Side-chain swaps in a minibinder against a Leptospirillum copper-binding protein

Target, the copper-binding protein or possibly one domain of it: MAGVLGMVLSGTLALADDMGGGMGDMNGMSNMSSGMGSSSSSPAVGHGKGVVKSLDTKAGTVTITHGPIKEFGWKGMTMAFSVKHRSFLSSLKKGEQVQFDVIQDNNGPVITKIEERP

Starting binder, 69 residues: SPPPPPAPYKAEFEDEESARSFEAWLYEQLRKLEEARRRGLSEEEYRNTRRWLYYYLRYVEEEKRKMAQ

Backbone model:
Amino acid sequence: MAGVLGMVLSGTLALADDMGGGMGDMNGMSNMSSGMGSSSSSPAVGHGKGVVKSLDTKAGTVTITHGPIKEFGWKGMTMAFSVKHRSFLSSLKKGEQVQFDVIQDNNGPVITKIEERP
Amino acid sequence: SPPPPPAPYKAEFEDEESARSFEAWLYEQLRKLEEARRRGLSEEEYRNTRRWLYYYLRYVEEEKRKMAQ
Repeated sequence: MAGVLGMVLSGTLALADDMGGGMGDMNGMSNMSSGMGSSSSSPAVGHGKGVVKSLDTKAGTVTITHGPIKEFGWKGMTMAFSVKHRSFLSSLKKGEQVQFDVIQDNNGPVITKIEERP
Repeated sequence: SPPPPPAPYKAEFEDEESARSFEAWLYEQLRKLEEARRRGLSEEEYRNTRRWLYYYLRYVEEEKRKMAQ
């Protein structure tokens, strides 16, 4: 049965494939270039700047309203990021202007460096 | 060690172009993930990463629909 690998791809074919009909729309995505030139070697590190919107010290996350992150092709948005070390959160407060480094991890973007901007 | 369990990641986009840029990045990560699987990425890492990418894709598609209305 040629579809066996396809079922693994979507988890359960009957449940995942039909949610939103994304397969047809995904066809055009490979042509929408993200500007992937000869950017850095393996670990793409994004450099962001923004304002801390909120902190969740129990979850280890910070929500930042930030401008573009060129290394990822992102425009400005507000997003929650996990932090590599909880101690990063101790020196931050809502409303502060910050700059940060972020990498893509297995569970999403993770801030590896963050500091207040003067 | 594996990251904490998934939390509801919220993203607010300035406009449709910003949402489309994030979505394009997500599809590129999916393409790279499939290549990594063929090169021997562990089943556990593959499933975890795929789960997060699909959560973000579903979220951004819904946000795009809201902005188009």

The site centred on target residues Phe72 to Ala80 and Gln104 to Pro109. In the starting design, a binder loop ran alongside the target strand from Met77 to Ala80, the binder's first helix lay against Phe72, Trp74 and Lys75, and its second helix reached Asn106, Asn107 and Pro109.

All structures and binding effects described here were computed, not measured. Each mutant was made from the best design so far, called the baseline, and compared with it.

The first mutant, p.Glu17Asp, shortened a first-helix residue that formed a salt bridge with target Lys75. On introducing it, we saw steady predicted binding, and the baseline stayed. Asp17 only grazed Lys75, and the repositioned binder lost the hydrogen bonds from its Glu45 and Thr49 to target Asn106. Neither these bonds nor the salt bridge seemed essential.

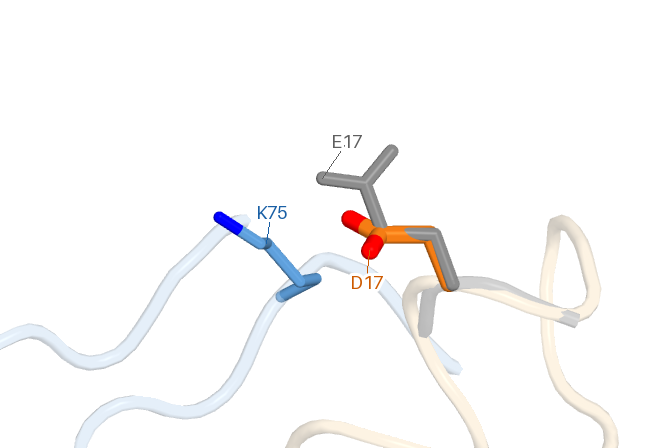
The p.Glu17Asp swap beside target Lys75, with the old side chain gray, the new one orange and target residues blue. Only one of the repeated predictions is pictured each time, with dashes for its possible hydrogen bonds; the text goes by what most predictions agree on, which may be fewer bonds.

In p.Arg31Ile, a hydrophobic side chain replaced a first-helix arginine with no consistent target contact. This variant was predicted to bind about as strongly as the baseline and was not kept. Ile31 also stayed clear of the target, which may explain the indifference, although the binder moved and its Thr49 again lost its hydrogen bond.

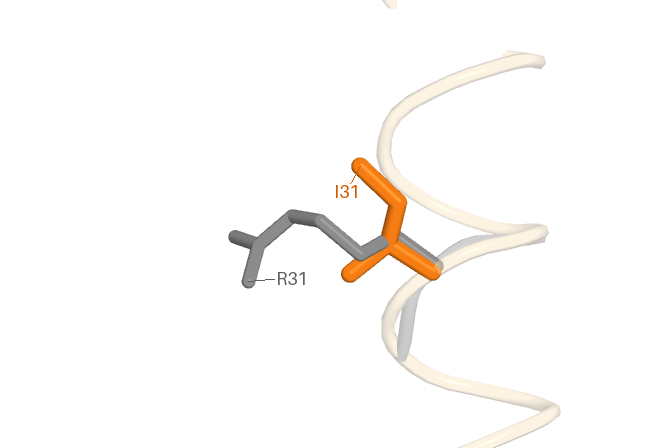
The p.Arg31Ile swap, with no target residue close enough to draw.

The swap p.Phe22Met changed a first-helix ring that rested against target Trp74, Met77 and Met79. The model suggested that it left affinity where it was, so Phe22 remained. Met22 reached the same residues, while binder Ser21 gained contact with Trp74 and the Thr49 bond dropped out. A flexible hydrophobic chain could apparently stand in for the ring.

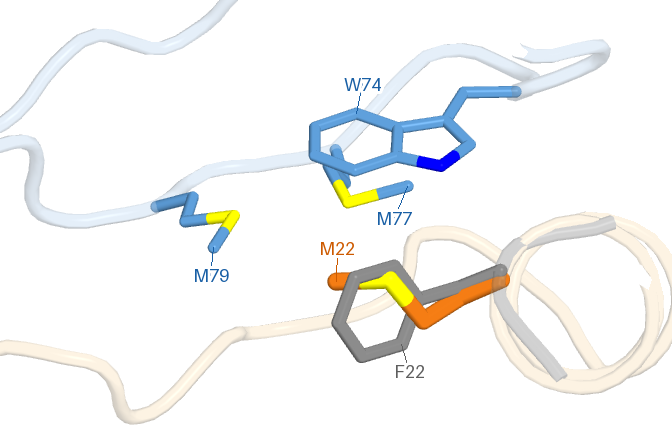
The p.Phe22Met swap with target Trp74, Met77 and Met79.

With p.Arg58Met, the second helix lost a charge at a position that had no regular partner on the target. Predicted binding held steady, and the swap was set aside. The binder shifted, but Met58 found no partner either, so its chemistry probably mattered little to the interface.

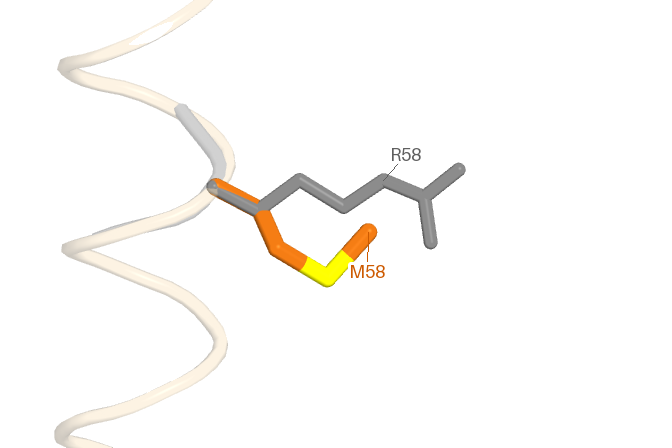
The p.Arg58Met swap, with no target residue in range.

The mutant p.Ala24Leu enlarged a first-helix residue that made no lasting target contact. It was expected to bind about as strongly, and the baseline was unchanged. Leu24 brushed target Thr12, presumably too lightly to help, and the binder's Thr49 bond was again absent.

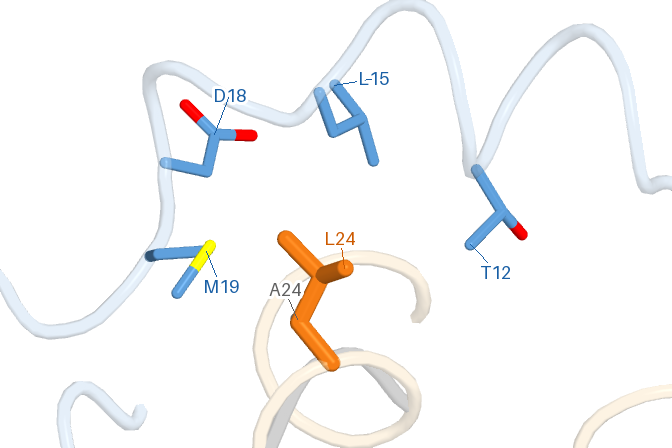
The p.Ala24Leu swap with target Thr12, Leu15, Asp18 and Met19.

In p.Ser18Trp, a bulky ring replaced a small first-helix residue nestled against target Lys75. The model put affinity lower than before, and Ser18 was retained. The complex could not be modelled reliably, so the new contacts were unknown. There may have been too little room for tryptophan so close to the target.

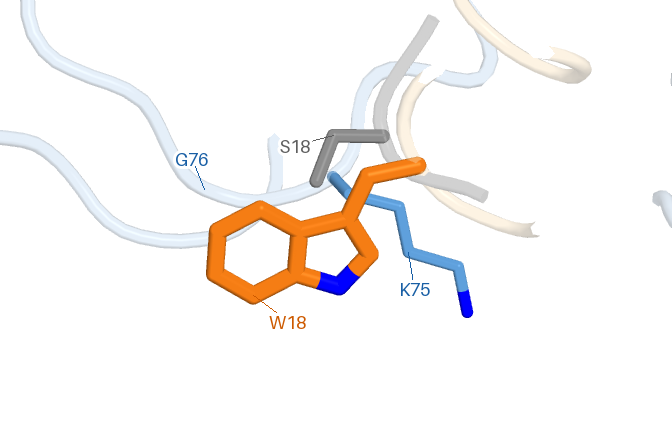
The p.Ser18Trp swap with target Lys75 and Gly76.

The pair p.Phe22Ser+p.Arg58Leu changed both the ring lying against target Trp74, Met77 and Met79 and the non-contacting second-helix arginine. Introducing them gave looser predicted binding, and both were discarded. No dependable binding arrangement emerged. Since methionine had been tolerated at each position, the likelier cause was that small, polar serine left the hydrophobic patch uncovered, but neither swap was tested alone.

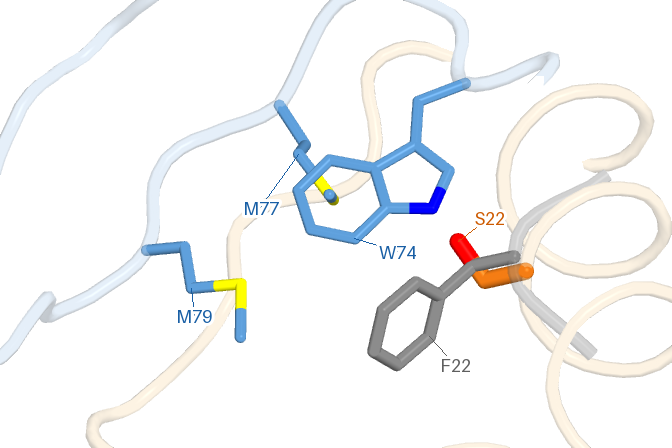
The p.Phe22Ser swap with target Trp74, Met77 and Met79.

Both swaps in p.Arg50Tyr+p.Trp52Arg fell in the second helix, where Arg50 had no stable target contact and Trp52 leaned on target Asn107 and hydrogen-bonded to it. This variant was predicted to bind less strongly and was dropped. Its placement on the target was uncertain. Arginine can donate hydrogen bonds but may have been a poor substitute for the broad indole surface, although Tyr50 could also have contributed.

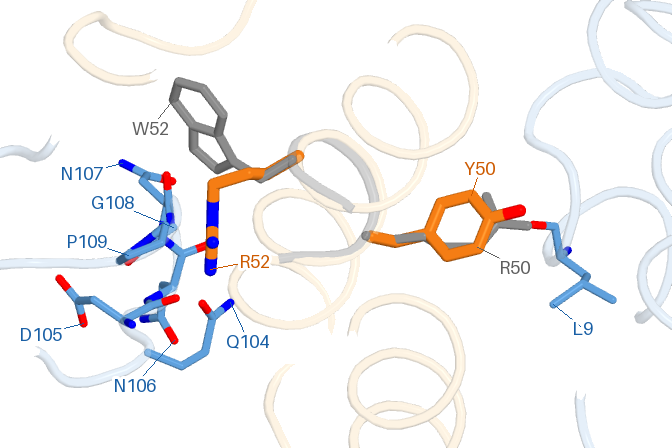
The p.Arg50Tyr+p.Trp52Arg swaps with target Leu9 and Gln104 to Pro109.

In the binder loop, p.Ala11Val+p.Glu12Ser replaced an alanine that skimmed target Thr78 and Met79 and a glutamate whose backbone hydrogen-bonded to that of Thr78. The model suggested that affinity rose, and this mutant became the baseline. Val11 sat against Met79, and Ser12 kept the backbone bond. Elsewhere, binder Tyr9 met target Thr61, while binder Glu14 left target Gly76 and the Thr49 bond disappeared. Valine's added hydrophobic surface and preference for an extended backbone could have suited the target strand, but the two swaps were not separated.

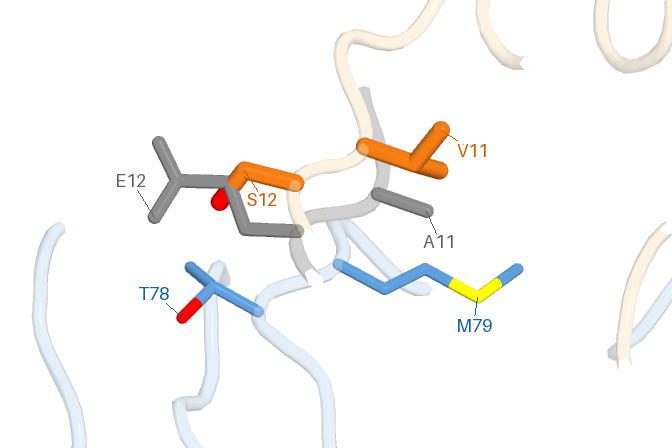
The p.Ala11Val+p.Glu12Ser swaps with target Thr78 and Met79.

The swap p.Lys10Gln removed the charge from a loop residue in glancing contact with target Thr78, Met79 and Ala80. On introducing it, we saw much tighter predicted binding, and it joined the baseline. The binder adopted a different orientation, yet Gln10 itself only brushed Thr78 and Met79. Its own contacts did not explain so large a gain.

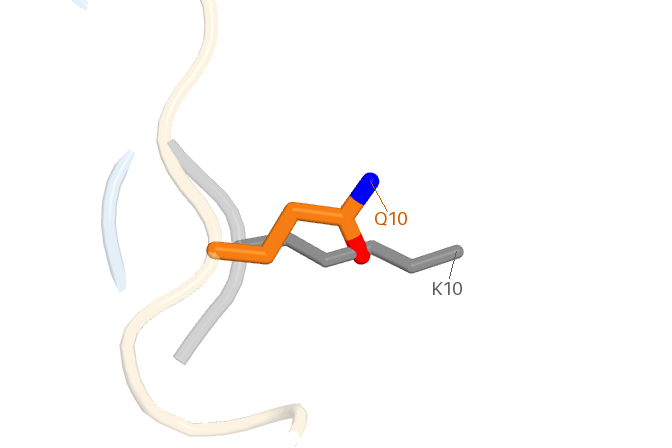
The p.Lys10Gln swap, with no target residue near enough to show.

The first-helix pair p.Glu28Arg+p.Lys32Leu replaced residues that lightly touched target Asp18 and Ala16, respectively. The variant was computed to bind less strongly, so the baseline stood. Neither new side chain held a target contact, and binder Ser21, which by then lay against target Lys75, lost that contact as the binder moved. Those small losses may have added up, but could not be assigned to either swap.

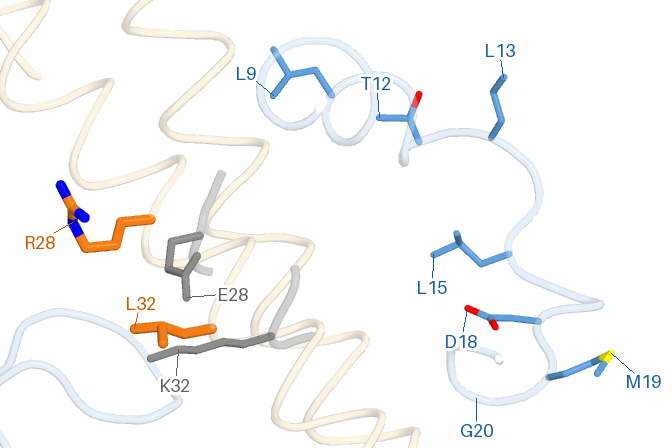
The p.Glu28Arg+p.Lys32Leu swaps with target Leu9, Thr12, Leu13, Leu15, Asp18, Met19 and Gly20.

In p.Pro8Lys, a flexible, charged residue replaced a loop proline that grazed target Ala80. The model placed affinity higher than before, and the swap was carried forward. The binder shifted, but Lys8 met Ala80 just as lightly. Releasing proline's backbone constraint may have let the loop settle better, though the contacts offered no explanation.

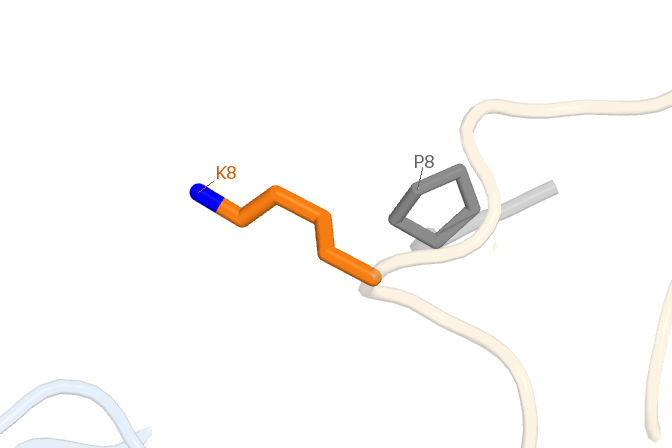
The p.Pro8Lys swap, with no target residue close enough to draw.

The mutant p.Thr49Arg lengthened a second-helix residue that, in this baseline, only just reached target Asn106. Predicted binding stayed level, and Thr49 was kept. Arg49 both hydrogen-bonded to Asn106 and rested against it. As with the earlier losses of the Thr49 bond, this contact seemed to count for little, perhaps because water competes well for such polar groups.

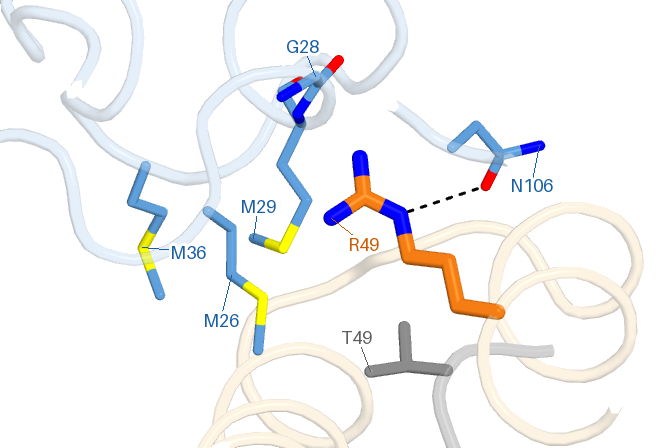
The p.Thr49Arg swap with target Met26, Gly28, Met29, Met36 and Asn106.

The pair p.Ser12Glu+p.Glu28Arg restored the original residue at the loop position bonded to the backbone of target Thr78, and changed a first-helix glutamate that no longer held a target contact. This variant was expected to bind about as strongly and was not adopted. Glu12 kept the backbone bond and added a salt bridge to target Lys53, while Arg28 brushed target Phe72. Binder Glu14 regained target Gly76, but binder Val11 lost its fit against Met79, so gains and losses may have cancelled.

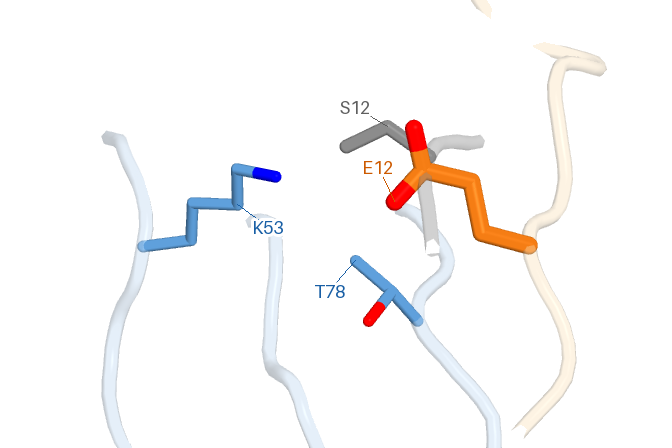
The p.Ser12Glu swap with target Lys53 and Thr78.

The swap p.Glu35Arg reversed the charge of a first-helix residue without a persistent target contact. The model left affinity about where it was, and the baseline remained. Despite some movement of the binder, Arg35 engaged nothing consistently either, which likely made its charge unimportant.

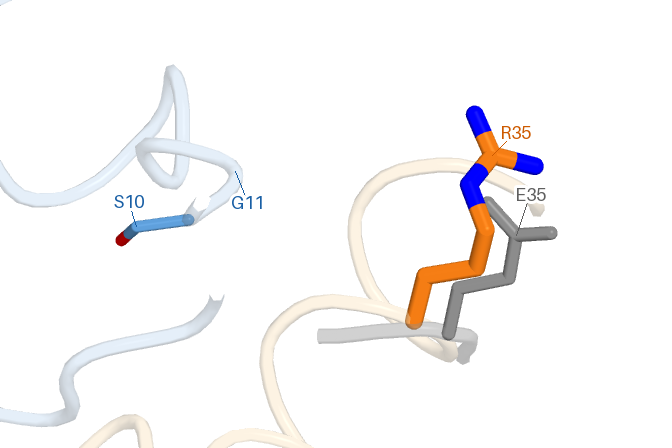
The p.Glu35Arg swap near target Ser10 and Gly11.

In p.Val11Ile+p.Arg37Lys, the loop valine against target Met79 grew by one carbon, and lysine replaced a non-contacting first-helix arginine. Together they gave looser predicted binding, and neither was kept. Ile11 reached both Met77 and Met79, binder Glu14 gained a backbone hydrogen bond to target Gly76, and Lys37 stayed off the target. The extra contacts did not account for the decline. Isoleucine may have nudged the loop out of its best fit, but an effect of Lys37 could not be excluded.

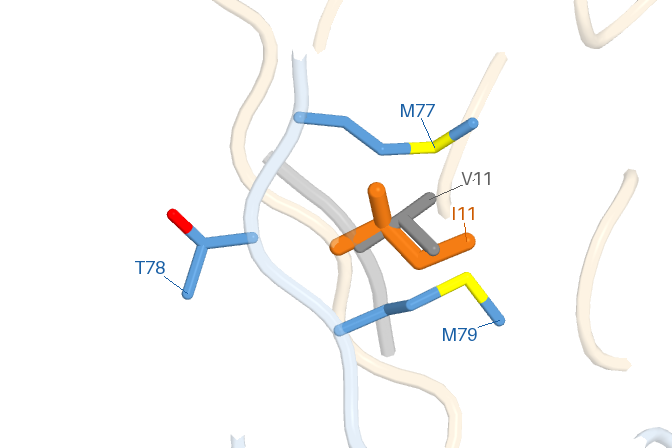
The p.Val11Ile swap with target Met77, Thr78 and Met79.

The best design carried p.Pro8Lys+p.Lys10Gln+p.Ala11Val+p.Glu12Ser. It was predicted to bind far better than the starting design, with a confidently modelled interface.

Final binder: SPPPPPAKYQVSFEDEESARSFEAWLYEQLRKLEEARRRGLSEEEYRNTRRWLYYYLRYVEEEKRKMAQ

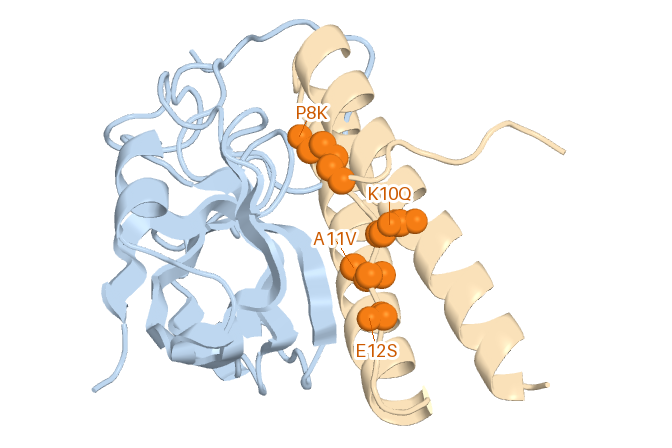
The whole final complex, with the target pale blue, the binder pale orange and side chains differing from the start as orange spheres.

Overall, the predictions favored hydrophobic cover for target Phe72, Trp74, Met77, Met79 and Pro109. In the final binder, Val11 met Met79, Phe13 met Met77, Phe22 spanned Trp74 and Met77, Trp25 lay against Phe72, Trp74 and Gln104, and Tyr56 covered Met79 and Pro109. Phe13, Trp25 and Tyr56 were never varied, while position 22 accepted either phenylalanine or methionine. Binder Trp52 lay along target Asn106 to Gly108 and hydrogen-bonded to the Asn106 backbone. Target Lys75 was met by binder Ser18, Ser21 and Glu17, whose salt bridge had appeared dispensable in the starting design.

Every predicted gain came from the binder loop beside the target strand. There the models favored lysine over proline at 8, glutamine over lysine at 10, and valine at 11 together with serine at 12, whose backbone bond to target Thr78 also formed with glutamate. They argued against bulk at 18 and, less certainly because the swaps came in pairs, against a small polar residue at 22, arginine at 52, isoleucine at 11, and arginine at 28 combined with leucine at 32. An added hydrogen bond to the target's Asn106, or single swaps at positions away from the target, brought no predicted benefit.